A tyrosine on a helix of anthranilate synthase from Lactobacillaceae is the landmark of this site, touched by three side chains of the starting 86-residue minibinder. All structures and effects on binding here come from computational prediction, not measurement.

Target: MQYKTRKDELKVELLIDNYDSFTYNLYQLIGRLTPDVRVIKNDDLTVAAIKALQPDHIILSPGPGTPAHTGVSPQVVQQLAGQVPILGICMGLEVMVTAFGGSLQGAQHLVHGQATLMHVQPSSLFKDCPMQFMAARYHSLVADAGRLPVNFRIIGTSDDQEIMAVEDVGRQLYGVQFHPESIMTPAAVGEQLIRNFLALKH

Starting binder: DFNKYFYIGAKLGKDKDREILRISKAELEKLNDSGFDVANSQIIDHEVLSVDKESGKTATAEIELKTRDGKTAKFKIKAKVVDLNQ

Computed backbone of the complex, before any changes:
Amino acid sequence: MQYKTRKDELKVELLIDNYDSFTYNLYQLIGRLTPDVRVIKNDDLTVAAIKALQPDHIILSPGPGTPAHTGVSPQVVQQLAGQVPILGICMGLEVMVTAFGGSLQGAQHLVHGQATLMHVQPSSLFKDCPMQFMAARYHSLVADAGRLPVNFRIIGTSDDQEIMAVEDVGRQLYGVQFHPESIMTPAAVGEQLIRNFLALKH
Amino acid sequence: DFNKYFYIGAKLGKDKDREILRISKAELEKLNDSGFDVANSQIIDHEVLSVDKESGKTATAEIELKTRDGKTAKFKIKAKVVDLNQ
């Protein structure tokens, strides 16, 4: 079977905007690393239209409200998992967890606009990152570790053992609860995390 | 472009479609005269106050800036209306 590589064509690094004020800070972070970033709103395209773009990576932005009301984002996760690497940030992690039957719960401490210490494990997403770093948080919900979908591995936690990052390598799903794009997250960490994700192949 | 500008999604009308506002880093840095450390901050929120009726390509927004140590301040600034996907 003859295989055509996408290296001879323009790349598509797709950012799905869940209508968050931080989306364009994230766009700017991605854009420092690649010129091929494209932004759509979560209600601009169907999953079929997104698939037809043949994206090399998909990033789900933060957003207000609940993961069930993020436009196309749940269907993108459910239908494109294992076909293209997908990174979910804050709300985007919550979409991934709930799309595969996991649950959210209230955070033990409300963290809104503060940096807290992250404890991460060796993983593709955190390659060349410190194993501990401060990162910005803007959330009141966390994934419930007791109801996490079976294929997700916890790769990051807060000091009080709440889930801050997950991966499902087999389905090419990665999620962080903290904001790598925030000024309160060290720029070197935020850039390295995104660089690691963009280096993943499907 | 990413070395010279910041971008924010802004609602300029009643529908869900948002325009993109482009803010010059150089124009943003002029706000340092306030005594707030604008140069080492990031835009975290906004409110569109007006759109220039004659051009339709400039807007005035109130932006909220946040420093690395969590201090915030709000400023009015002019921005360009742009389309990043064309």

That tyrosine is target Y24. Mutations are always in the binder, and each variant is compared with the parent sequence, the best design up to that point.

## Y7S + T67G

Binder Y7, on strand 1, rests against target Y24 and Y27, while binder T67, on strand 4, grazes target I183 and M184. Relative to the parent sequence, the pair is predicted to disfavor complex formation. No reliable pose emerges. Losing the aromatic ring is a plausible cause, but glycine could also loosen strand 4.

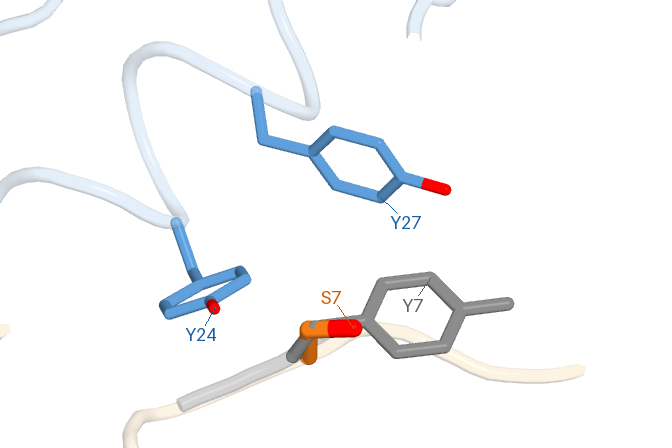
Y7S laid onto the parent's pose near target Y24 and Y27, with the old side chain gray, the new one orange and target residues blue. Only one of the repeated predictions is pictured each time, with dashes for its possible hydrogen bonds; a bond that most other predictions lack is treated as absent in the text.

## L84P

Binder L84 lies in a loop against target Y24 and Y27. For this variant, we'd expect much stronger binding, and it becomes the parent sequence. Proline contacts target Y27 and adds a backbone hydrogen bond to it. Elsewhere, binder R18 gains bonds to target D17 and D20 and binder Y7 reaches target Q28, though binder I44 eases off target F22. Proline probably restrains the loop in a shape that seats the binder better.

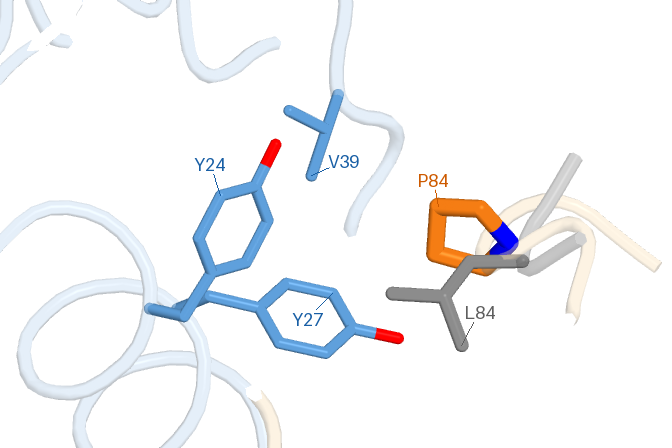
L84P beside target Y24, Y27 and V39.

## I20Q

Binder I20, on strand 2, leans on target Y24. With glutamine here, the binder is predicted to bind less strongly. Glutamine keeps that contact and hydrogen-bonds to target Y27, but the pose shifts: binder Y7 leaves target Y24, and binder R18 loses its salt bridge. The new bond apparently cannot repay those losses.

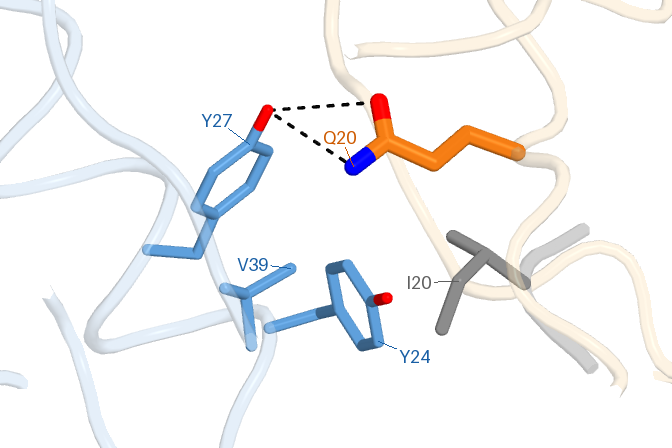
I20Q with target Y24, Y27 and V39.

## Q42F

Binder Q42, on strand 3, fits against target N25, S182 and I183 and hydrogen-bonds to the backbone of target E181 and I183. This variant is expected to leave the binder far less able to bind. The ring meets target G113, I183 and M184 but cannot make those bonds, and binder I43 loses its backbone bond to target N25. Hydrophobic contact seems a poor substitute for the amide.

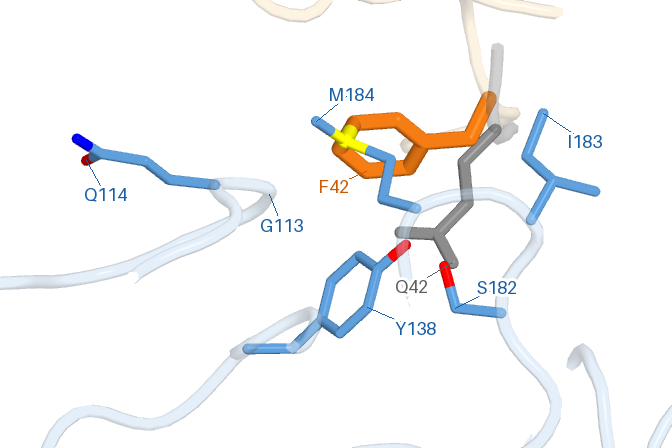
Q42F, with the parent laid onto the new pose, among target G113, Q114, Y138, S182, I183 and M184.

## I8Y

Binder I8, on strand 1, only brushes target Y24. The model says I8Y weakens the interface. Tyrosine makes the same marginal contact, so the contacts do not explain the decline.

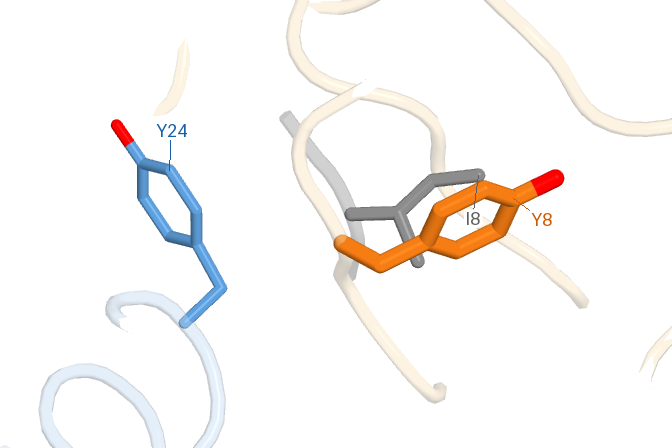
I8Y near target Y24.

## H46F

Binder H46, on strand 3, has no lasting contact with the target. According to the structural model, H46F increases binding, and it is carried forward. Phenylalanine settles against target F22, suggesting that a nonpolar ring suits this aromatic loop residue better than the more polar histidine does.

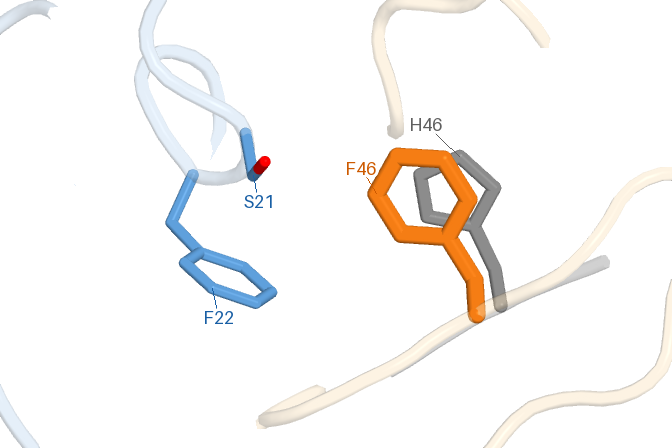
H46F beside target S21 and F22.

## Q42D + N85I

Binder Q42 bonds to the backbone of target E181 and I183, while binder loop residue N85 touches target R38 and bonds to the backbone of target V39. In the prediction, the pair seems to strongly disfavor complex formation. The binder can no longer be placed with confidence. Aspartate is shorter, charged and lacks the amide donor, and isoleucine has no polar group, so either could be responsible.

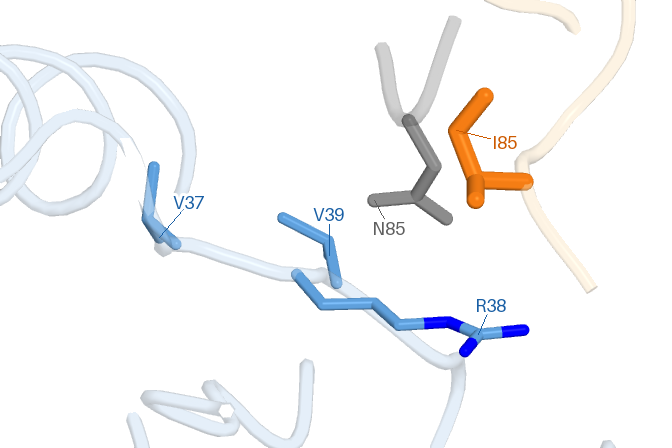
N85I laid onto the parent's pose near target V37, R38 and V39.

## I20V + I44V

Binder I20 contacts target Y24, and binder I44, on strand 3, skims target F22. We'd expect this variant to bind more strongly than the parent sequence, and both mutations are kept. Binder V20 still meets target Y24, while binder V44 lightly touches target F22 and I183. Smaller β-branched side chains may ease the fit, but the contacts hardly change, and neither mutation can take the credit alone.

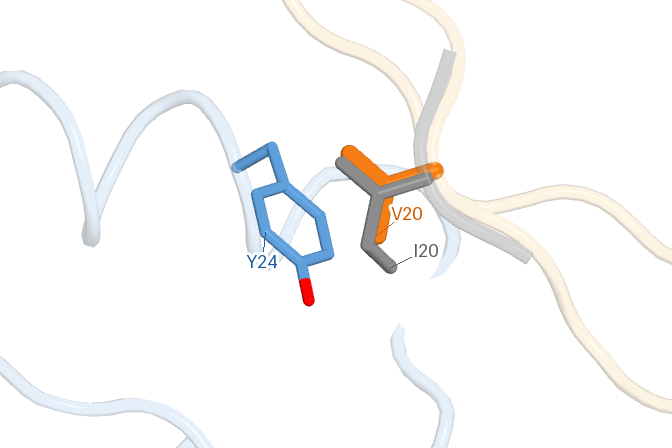
I20V against target Y24.

## P84L

Binder P84 now sits against target Y24 and Y27, with its backbone bond to the latter. If leucine is restored, the binder is predicted to bind much less strongly. Leucine touches both tyrosines but loses the bond, and binder R18 trades target D17, Y19 and D20 for a salt bridge with target D44. This supports the idea that proline helps position distant contacts.

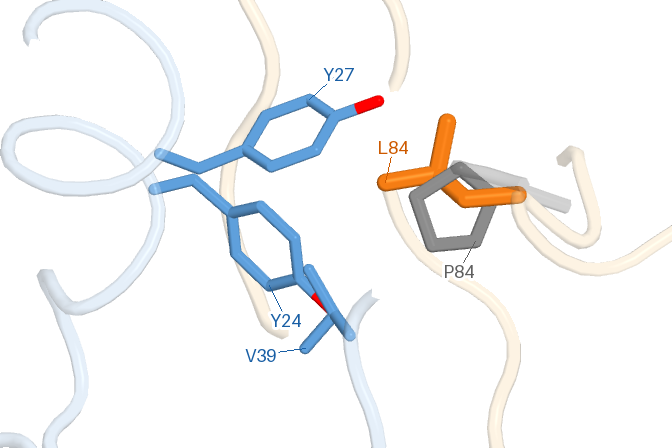
P84L with target Y24, Y27 and V39.

## Y5D + Q42M

Binder Y5, on strand 1, makes a backbone hydrogen bond to target Q28, and binder Q42 holds the target loop at E181 and I183. The modelled variant is far less able to bind. Aspartate retains the backbone bond, whereas methionine preserves glutamine's packing without its hydrogen bonds. Binder R68 also lets go of target I183 and T185. The missing amide is the likelier cause, though Y5D may contribute.

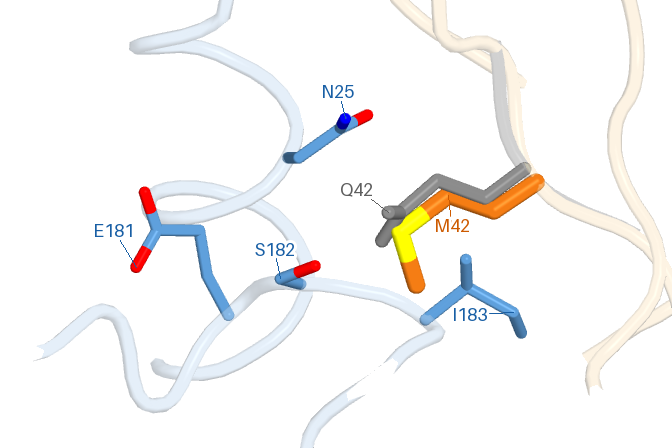
Q42M among target N25, E181, S182 and I183.

## F46L

Binder F46 covers target S21 and F22. The model says leucine here greatly weakens the interface. It finds no stable contact, so hydrophobicity alone appears insufficient without the ring's reach and flat face.

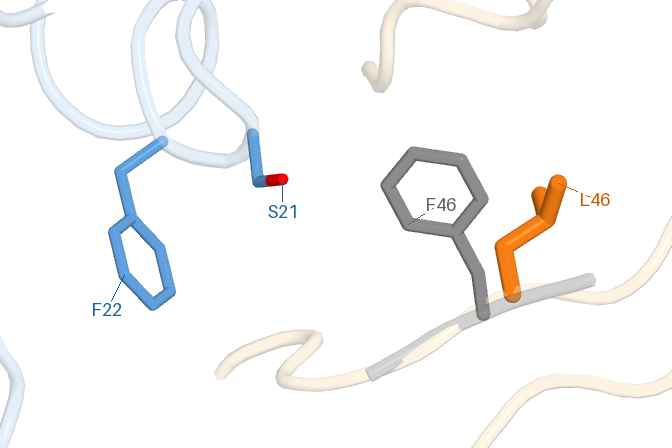
F46L near target S21 and F22.

## F46S

Serine now replaces the same binder ring over target S21 and F22. According to the structural model, this decreases binding. Serine makes no sustained contact, binder Y7 slips off target Y24 and binder R18 loses its salt bridge. New contacts, including binder V44 with target F22 and binder F6 with target Q28, may explain why the penalty is milder than with leucine.

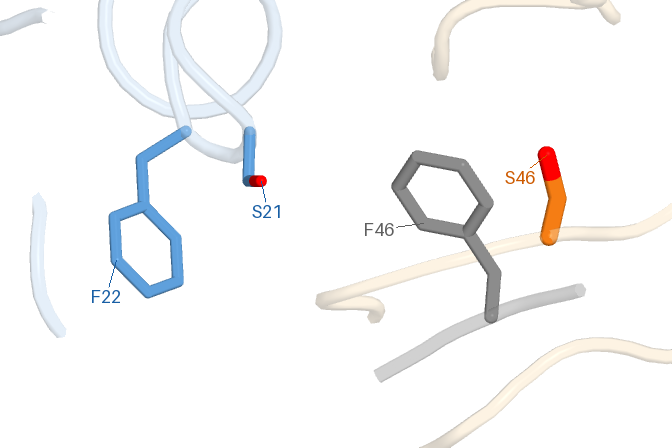
F46S near target S21 and F22.

## R18N

Binder R18, on strand 2, lies along target D17, Y19 and K41, forming a salt bridge with the aspartate and a hydrogen bond to the backbone of target D20. Relative to the parent sequence, R18N is predicted to disfavor complex formation markedly. Asparagine merely grazes target K41, and probably lacks both the length and the charge this patch calls for.

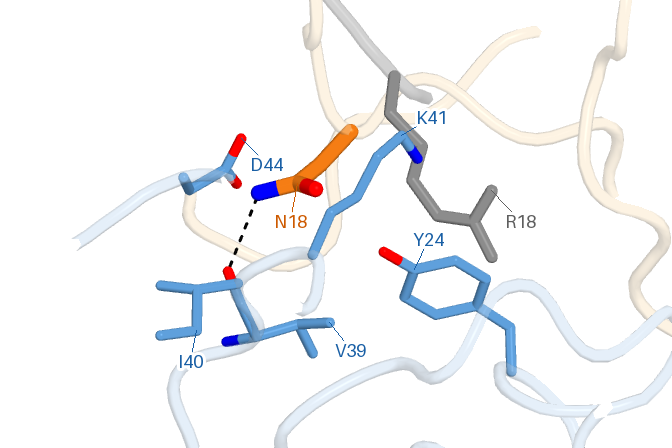
R18N, with the parent laid onto the new pose, near target Y24, V39, I40, K41 and D44.

## D45K

Binder D45, on strand 3, makes only glancing contact with target F22. For the lysine variant, we'd expect much weaker binding. The model finds no dependable pose. So slight a contact cannot explain this, though charge reversal might disturb a strand that carries several interface residues.

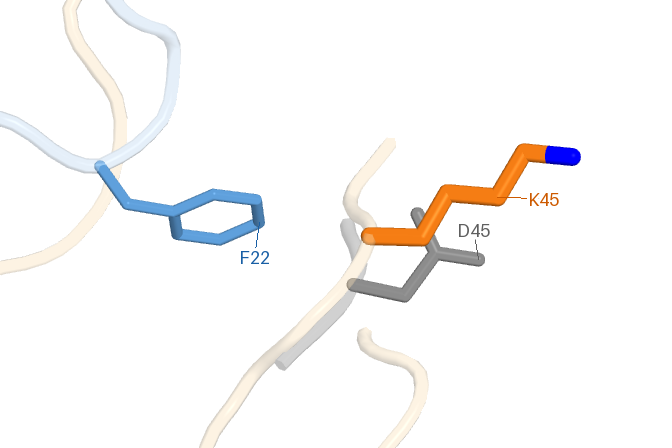
D45K near target F22.

## F6L + K11M

On binder strand 1, F6 just reaches target Q28, and K11 has no consistent target partner. With both mutations, the binder is predicted to bind about as strongly, so the parent sequence stays. Leucine remains marginal, while methionine meets target Y19. That contact either adds little or is offset by F6L.

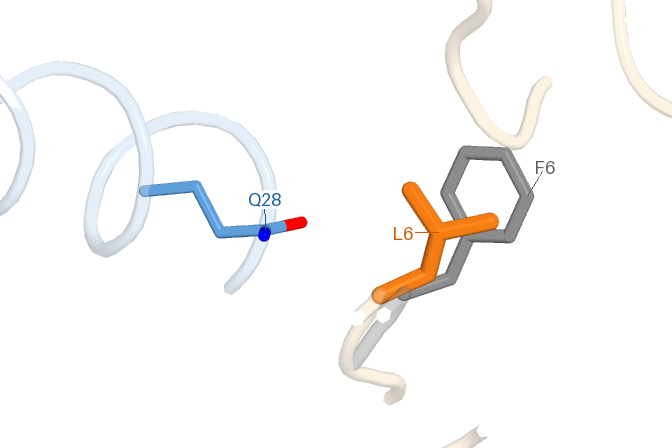
F6L beside target Q28.

## The best design

The best design carries I20V + I44V + H46F + L84P. It is predicted to bind far better than the start, with a confidently modelled interface.

Final binder: DFNKYFYIGAKLGKDKDREVLRISKAELEKLNDSGFDVANSQIVDFEVLSVDKESGKTATAEIELKTRDGKTAKFKIKAKVVDPNQ

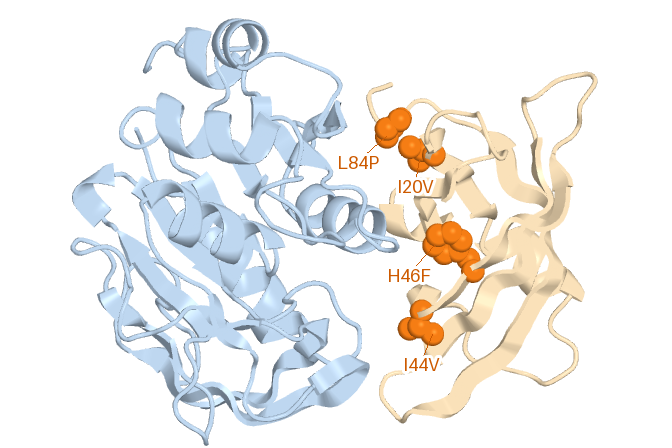
The final complex, with the target pale blue, the binder pale orange and side chains that differ from the start as orange spheres.

## What this target wants

Along the target helix bearing Y24, Y27 and Q28, the predictions favor proline at binder position 84, a compact nonpolar residue at 20 and probably an aromatic ring at 7. Binder F2 also lies on this helix, but is untested.

Around it, they favor three binder side chains: phenylalanine at 46 over target F22, arginine at 18 reaching target D17 and D20, and glutamine at 42 bonding to the backbone of target E181 and I183.

In the binder, they argue against replacing those three, and against leucine at 84, glutamine at 20, tyrosine at 8 and lysine at 45. An added contact is no guarantee of better predicted binding, especially when it displaces existing ones.